# Side-chain swaps in a nanobody against a surface-adhesin protein E-like domain

The target was a surface-adhesin protein E-like domain-containing protein from Burkholderiaceae.

Target sequence: MKKFFLLSILLFLAAQPAFAKWVFISKDGQGNSYFYEDTKVVKDPASDLVSSWQMISYVEQMTAPNGQAVYSVLQDISYFCRPGFESYKQFYIGYYSGIDGGGVPVESEDTRNSNWERVIPDTMSELLFDFFCKKI

Starting nanobody, numbered sequentially along the chain: EVQLVESGGGLVQPGRSLTLSCAASGSSISNDKMGWYRQAPGKQRELVAAIPVSSTRYADSVKGRFTISRDNAKNSIYLQMNSLRPEDTALYYCARLSALNGIAQYWGQGTQVTVSS

Computed backbone of the complex, before any changes:
């Protein structure tokens, strides 16, 4: 009985969920890779919103606002998909020292008070908007 | 490609003021997120102030003393630094920030500010 209980604890630890599956979207012109977490996409057709968790993996070291080294960011972003009003808003950003958005961020920010940004033609904002609002 | 040139640094006594300037060329910065970073000797480069299109952010250590501003006619941003302290001594950098995530992507060469008795 106690041996089975210890085995159950070890199985629980060994069965800890893998990190969220990052699904590749695209690269930008600098070679940085853009991903999303497919199990956390939320679509709300009543409000024309699509929300997602996205990760950018950088090929070169970037700098967080607090000065620490960054190789990836994790963002909570919503898209307003209504034709003629195409826009997006960041609600959270986490800055990570590794390339995969894992572990504890070196810095993070609650950005719920940010503004909606218009989608700009021929930019990564348009590519990502089209992906979340039109493709998936 | 944007080029950023900082100016206005120098040696100043504690309690005095300086204005830093960052002139951009090669493209307009009027709709860009911009920021000032500083790097003291032996320390990491840190954000001092950022000016988005709609709101402004400051590091806690400079709130009430420093003011970031934008002049679109001169394609420039500024940092007004009041009540300077020895701990404000650093190399100050202008930066263009990513619209998508606010990460600093392009830097000037920096202008030195030294606050000493």
């Amino acid at each position: 009985m106690k041996k089975f209980f210890l085995l159950s604890i070890l199985l629980f630890l060994a069965a800890q969920p893998a990190f969220a599956k990052w699904v590749f979207i695209s690269k930008d012109g600098q070679g940085n890779s853009y991903f999303y977490e497919d199990t956390k996409v939320v679509k709300d057709p009543a409000s024309d919103l699509v929300s997602s968790w996205q990760m950018i993996s950088y090929v070169e070291q970037m700098t967080a606002p607090n000065g620490q080294a960054v190789y990836s960011v994790l963002q909570d972003i919503s898209y307003f998909c209504r034709p003629g009003f195409e826009s997006y808003k960041q609600f959270y950003i986490g800055y990570y020292s590794g390339i995969d958005g894992g572990g504890v961020p070196v810095e993070s920010e609650d950005t719920r008070n940010s503004n909606w940004e218009r989608v700009i033609p021929d930019t990564m904002s348009e590519l990502l908007f089209d992906f979340f609002c039109k493709k998936i | 490609e944007v080029q950023l040139v900082e100016s206005g640094g120098g040696l100043v006594q504690p309690g005095r003021s300086l204005t830093l300037s960052c002139a951009a060329s090669g493209s307009s910065i009027s709709n860009d997120k911009m920021g000032w970073y500083r790097q003291a000797p032996g320390k990491q480069r840190e954000l001092v102030a950022a000016i988005p299109v709609s709101s402004t952010r400051y590091a806690d250590s400079v709130k009430g003393r420093f003011t970031i501003s934008r002049d679109n006619a001169k394609n420039s941003i500024y940092l007004q630094m009041n009540s300077l302290r020895p701990e404000d001594t650093a190399l100050y950098y202008c930066a263009r920030l990513s619209a998508l995530n606010g990460i600093a992507q392009y830097w000037g060469q920096g202008t030195q500010v030294t606050v000493s008795s």

All structures and outcomes described here were computed predictions, not experimental measurements.

## Polar contacts of CDR3 and CDR2

Round 1 checked N101W in silico, and it looked like a downgrade. In the starting design, the first parent, Asn101 of CDR3 hydrogen-bonded to the target's Tyr58 and made a backbone hydrogen bond to its Tyr95. With tryptophan there, the binder could not be placed reliably, which suggested that the large ring did not fit a site suited to a small polar group.

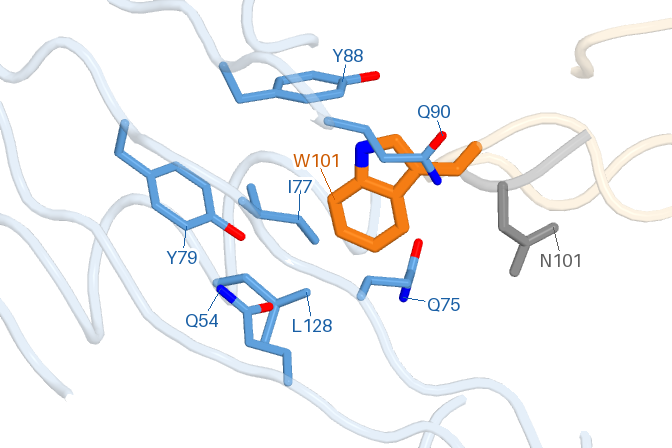
N101W near target Gln75, Tyr88 and Gln90, with the old side chain gray, the new one orange and the target's residues blue. In every panel, a dashed line is a polar contact in that particular model; some don't hold up in repeat predictions, and the text doesn't count them.

In round 2, the predicted effect of R57E/N101S on binding was roughly nil, and the parent stayed. Arg57 in CDR2 had formed salt bridges with target Glu107 and Glu109, whereas Glu57 lay near the like charge of target Glu117. Ser101 kept the hydrogen bond to target Tyr58 and made backbone hydrogen bonds to Gln75 and Gln90. Those bonds and new packing elsewhere may have offset the poorer charge match, but neither swap was tested alone.

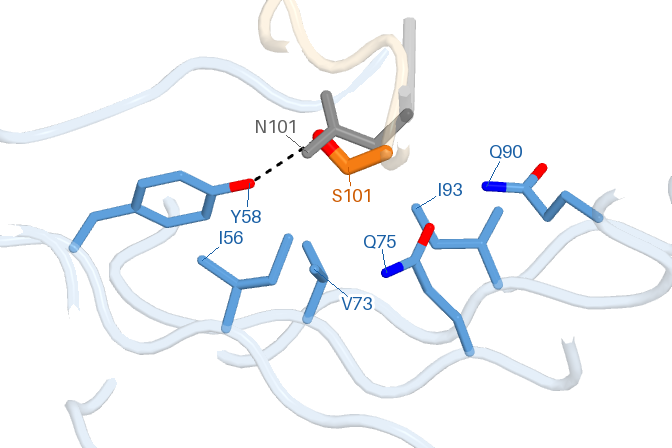
N101S among target Tyr58, Gln75 and Gln90.

Round 3 flagged P52S as a possible gain in predicted affinity, and this variant became the parent. Pro52 in CDR2 had made no lasting contact, while serine offered a hydroxyl that hydrogen-bonded to target Glu117. Nearby, the binder's Ser55 also bonded to Glu117 and packed against target Asn115, and the binder's Val53 met target Ile120. Exchanging a rigid ring for a small donor apparently helped the loop settle around the carboxylate.

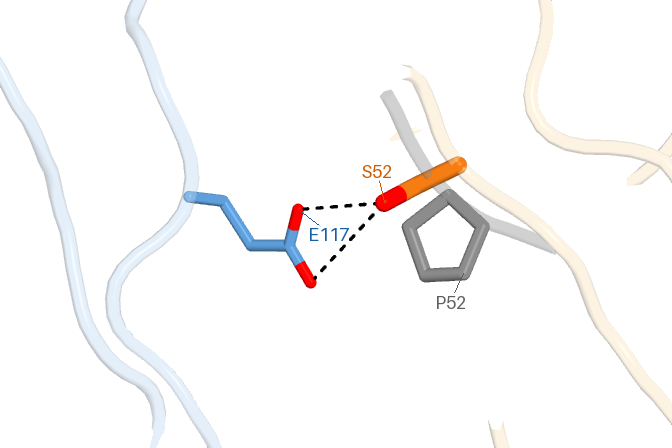
P52S beside target Glu117, with the old binder laid onto the new pose.

Round 4 set R57T against this parent, and it was computed to be worse. Arg57 had paired with target Glu109, but threonine, short and uncharged, found no consistent partner. New contacts elsewhere, including binder Ser54 against target Arg118 and binder Gln105 against target Met62, seemingly did not make up the difference.

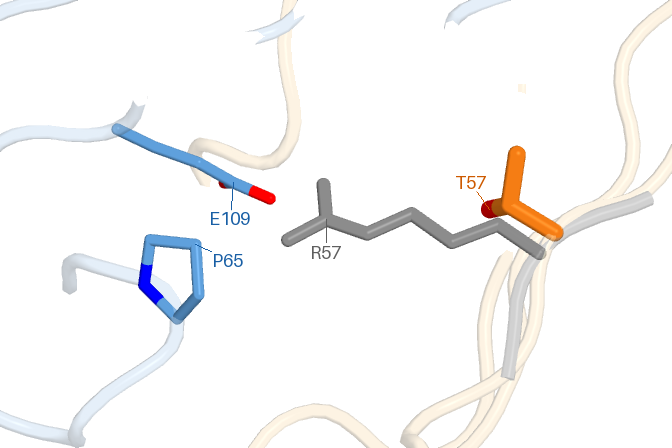
R57T with target Pro65 and Glu109.

## The hydrophobic patch and the acidic edge

In round 5, I103R was predicted to make the nanobody a far looser binder than the parent. Ile103 in CDR3 had nestled among target Tyr58, Met62, Val70, Val73 and Tyr95. The arginine variant yielded no dependable structure of the complex, probably because this patch offered nothing to repay the cost of burying a charge.

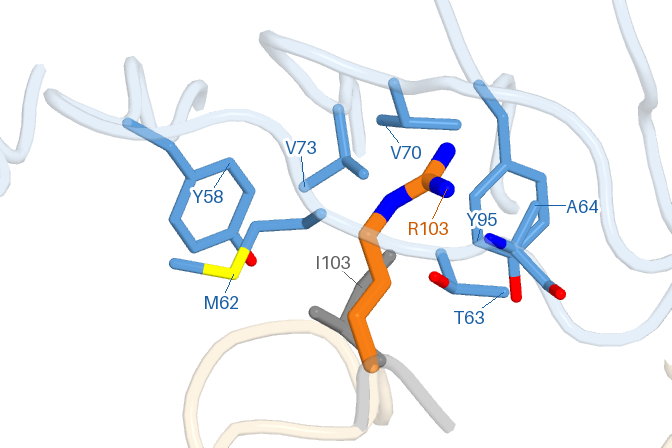
I103R laid onto the parent's pose, among target Tyr58, Met62, Val70, Val73 and Tyr95.

Modelled in round 6, R57V looked like a severe downgrade. Valine could not reproduce the salt bridge from Arg57 to target Glu109, and the binder's position became uncertain. Threonine had given up the same bridge at less cost, so the lost ion pair was unlikely to be the whole explanation.

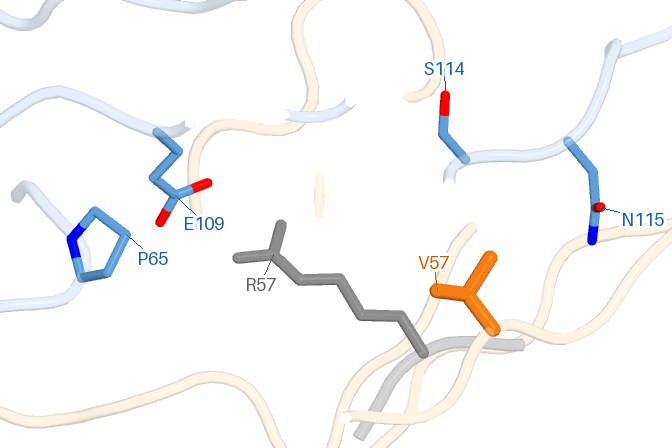
R57V near target Pro65, Glu109, Ser114 and Asn115.

In round 7, the computed effect of R57I/N101V on binding was strongly unfavorable. Ile57 lost the bridge to target Glu109 and only grazed Asn115. Val101 packed against target Val73, Gln75 and Ile93 but lacked asparagine's hydrogen bond to Tyr58. The binder's framework also lost two backbone hydrogen bonds, from Arg45 to target Gly67 and from Leu47 to target Pro65. Nonpolar packing seemed a poor substitute for these polar links, although the blame could not be divided between the swaps.

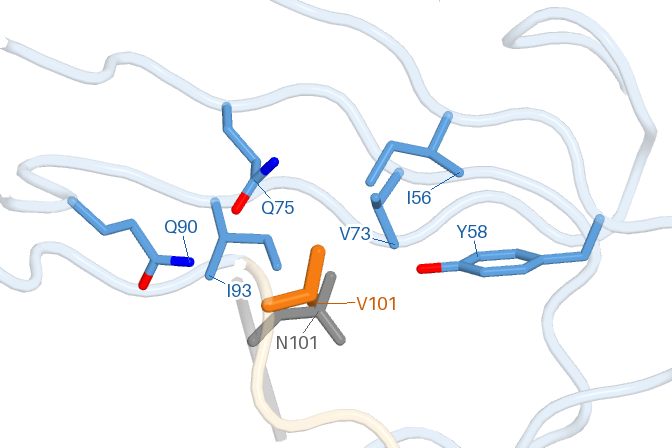
N101V among target Tyr58, Val73, Gln75 and Ile93.

## The middle of CDR3 and the neighboring loops

Round 8 flagged N101F/G102M for a possible loss of predicted affinity. Asn101 had bonded to target Tyr58 and rested on Ile93, whereas Phe101 merely brushed target Gln90. Met102 packed against target Tyr95, which glycine had scarcely reached, but the binder's Leu100 lost its backbone hydrogen bond to Gln90. Together with the tryptophan result, this suggested that aromatic rings did not suit position 101, though the methionine may have contributed.

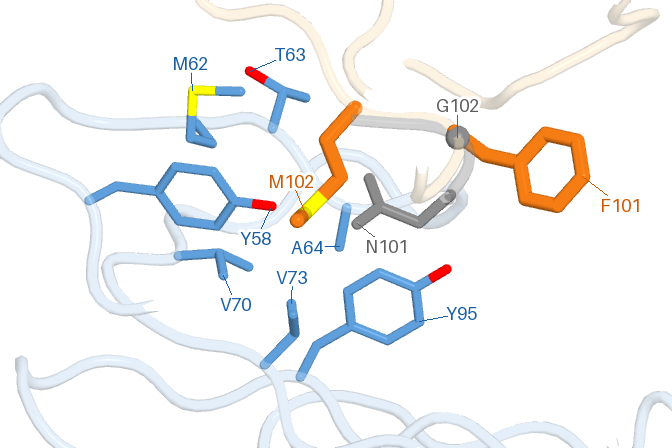
N101F/G102M with target Tyr58, Thr63, Val73 and Tyr95.

Compared with the parent in round 9, N31P came out worse in the prediction. Both asparagine and proline at this CDR1 position lay against target Ile120, and the binder's Leu100 even gained a contact with target Tyr34. The contacts did not explain the decline.

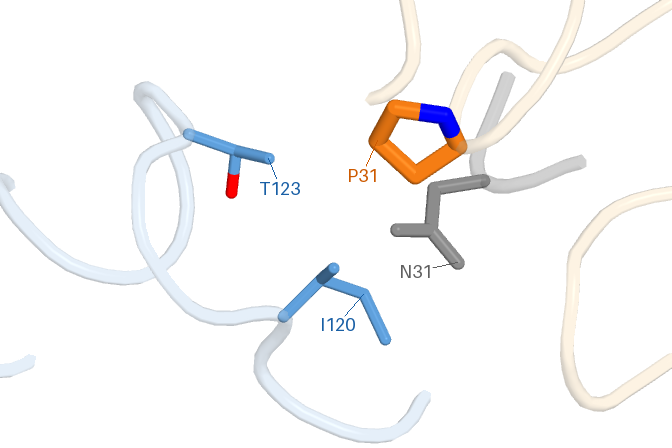
N31P beside target Ile120 and Thr123.

In round 10, A99G was expected to loosen binding relative to the parent. Ala99 in CDR3 had made a backbone hydrogen bond to target Tyr88, while glycine kept no stable contact. The binder's Asn31 also came away from target Ile120, although Ala104 and Gln105 farther along CDR3 gained contacts. Glycine has the backbone atoms needed for the same bond, so added loop flexibility was a plausible cause.

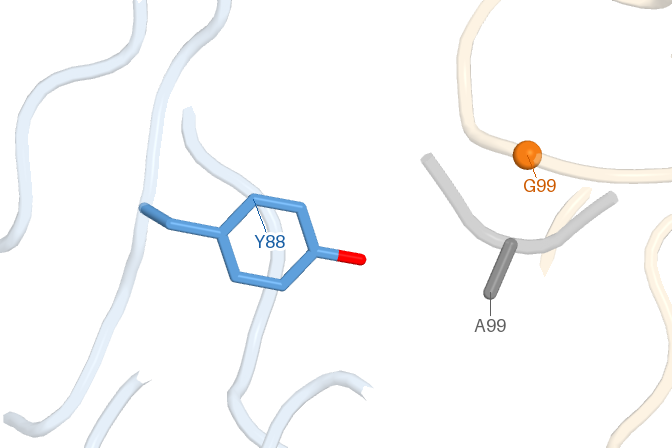
A99G beside target Tyr88.

Round 11 checked I103Y computationally, and it appeared to be a large step down. Isoleucine's packing in the patch around target Tyr58, Met62 and Val70 gave way to a complex that could not be modelled with confidence. Tyrosine, like arginine, is longer than isoleucine and has a polar tip, and either feature may have been more than the site could accept.

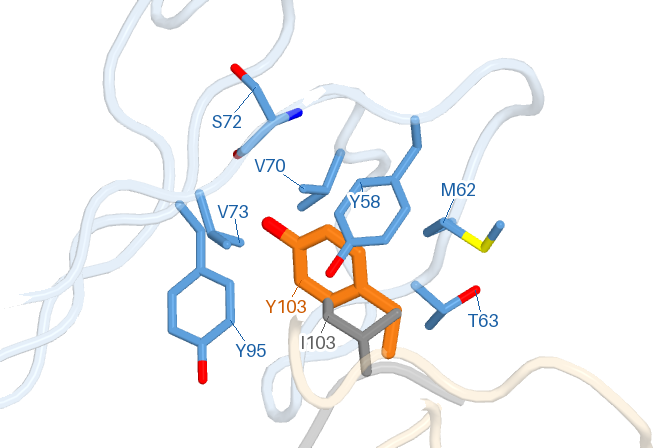
I103Y laid onto the parent's pose, near target Tyr58, Met62, Val70, Ser72 and Tyr95.

In round 12, the predicted effect of S52G on binding was sharply unfavorable. The swap removed the hydroxyl that had bonded to target Glu117, and no trustworthy binding arrangement emerged. Serine's advantage in round 3 therefore probably involved its own side chain, beyond the simple removal of proline.

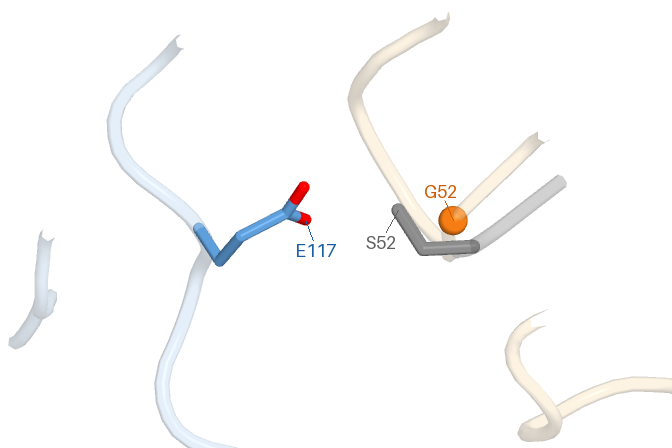
S52G beside target Glu117.

## CDR3 along the target's strands and helix

Round 13 flagged I103L as a possible gain in computed affinity, and it joined P52S in the parent. Leu103 kept isoleucine's contacts with target Tyr58, Met62, Val70, Val73 and Tyr95 and also reached Ala64. The binder's Tyr37 now packed against that same alanine, its Leu100 met target Ser125, and its Ala104 formed a backbone-to-backbone hydrogen bond with target Thr63. Leucine matches isoleucine in size and nonpolar character but branches one carbon farther out, so the benefit probably came from shape.

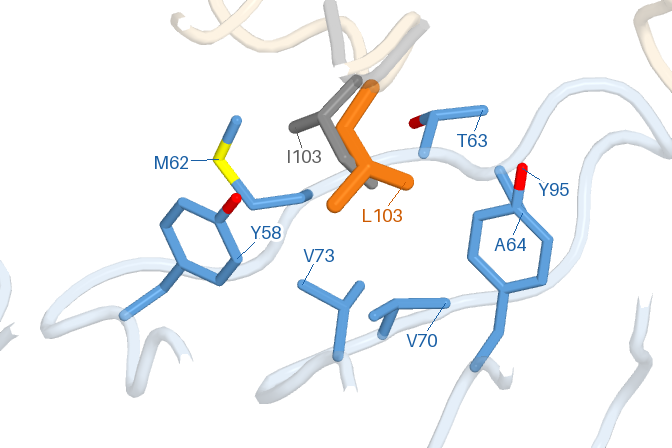
I103L among target Tyr58, Met62, Ala64, Val70, Val73 and Tyr95.

Against the new parent, A99F was computed to be worse in round 14. Ala99 by now only skimmed target Tyr34, Ile56 and Met124, whereas phenylalanine pressed against target Tyr88, Met124, Ser125 and Leu128. However, the binder's Leu100 lost its own contacts with the helical residues Ser125 and Leu128, and its Asn101 lost a hydrogen bond to target Gln75. The ring appeared to gain its packing at its neighbors' expense.

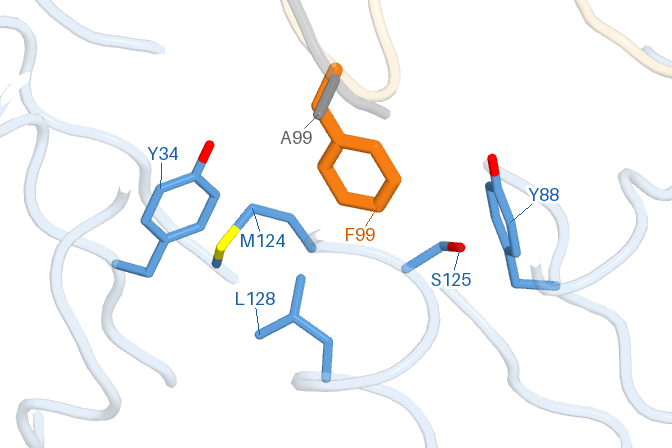
A99F with target Tyr34, Tyr88, Met124, Ser125 and Leu128.

In round 15, the modelled effect of A99M/G102Y on binding was favorable, and both swaps were carried forward. Where alanine had made only glancing contacts, Met99 formed a backbone hydrogen bond to target Tyr88 and packed against Thr123 and Ser125. The binder's Leu100 exchanged target Ser125 for Tyr34. Tyr102 lightly touched target Thr63, as glycine had, along with Pro65 and Glu117. A flexible methionine may have fitted where a rigid ring had not, but neither swap could be credited separately.

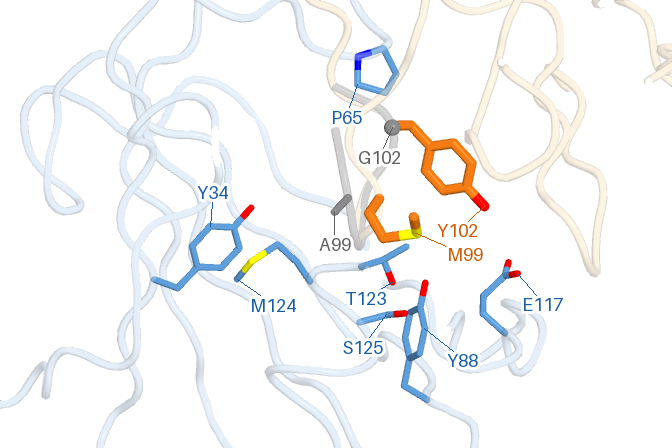
A99M/G102Y near target Pro65, Tyr88, Glu117, Thr123 and Ser125.

In round 16, Q105F was predicted to give a tighter binder than the parent, and it was kept. Gln105 in CDR3 had hydrogen-bonded to target Glu60 and leaned on Met62. Phenylalanine gave up the bond but stayed against the methionine, while the binder's Tyr37 gained a hydrogen bond to the backbone of target Ala64. Aromatic rings pair well with methionine's sulfur-containing side chain, which may have outweighed the lost polar contact.

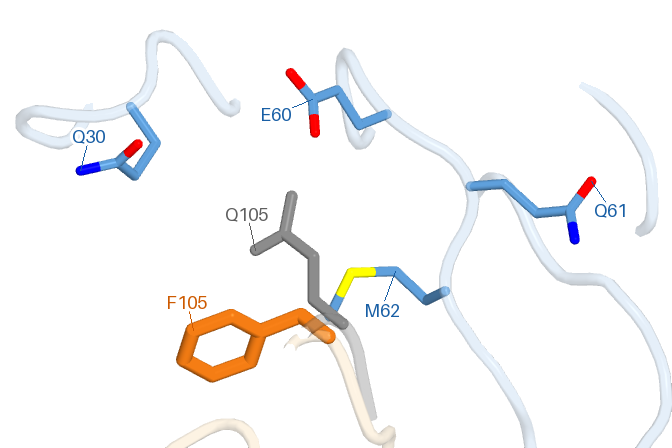
Q105F near target Glu60, Gln61 and Met62.

## The whole interface

The best design carried P52S/A99M/G102Y/I103L/Q105F and ranked far above the start, with a confidently predicted interface.

Final sequence: EVQLVESGGGLVQPGRSLTLSCAASGSSISNDKMGWYRQAPGKQRELVAAISVSSTRYADSVKGRFTISRDNAKNSIYLQMNSLRPEDTALYYCARLSMLNYLAFYWGQGTQVTVSS

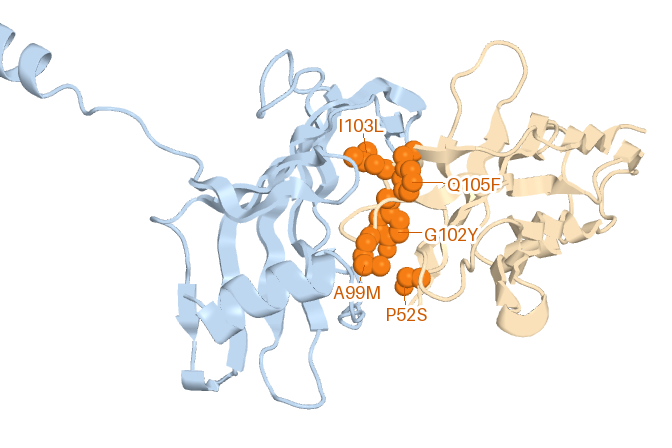
The final complex, with the target pale blue, the binder pale orange and the side chains that differ from the start as orange spheres.

The predictions favored a largely nonpolar CDR3 at the center of the interface. Leucine at 103 best suited the patch around target Tyr58, Met62 and Val70, with phenylalanine at 105 against Met62. Leu100 spanned target Tyr34, Ile56, Tyr88 and the helix, and methionine at 99 was favored together with tyrosine at 102. Position 101 appeared to need a small polar side chain, such as asparagine, able to bond to target Tyr58.

Around that core, the predictions favored serine at 52 facing target Glu117, arginine at 57 facing target Glu109, and asparagine at 31 against target Ile120. The binder's framework residues Tyr37, Arg45 and Leu47 hydrogen-bonded to the target's backbone between Thr63 and Gly67.

The predictions disfavored arginine or tyrosine at 103, aromatic bulk at 101, glycine at 52 or 99, phenylalanine at 99 and proline at 31. Variants with beta-branched residues at 57 also fared poorly, although glutamate there was tolerated alongside N101S in the starting design. Added contacts alone were a poor guide, and side chains were generally favored when they matched both the shape and the polarity of their site.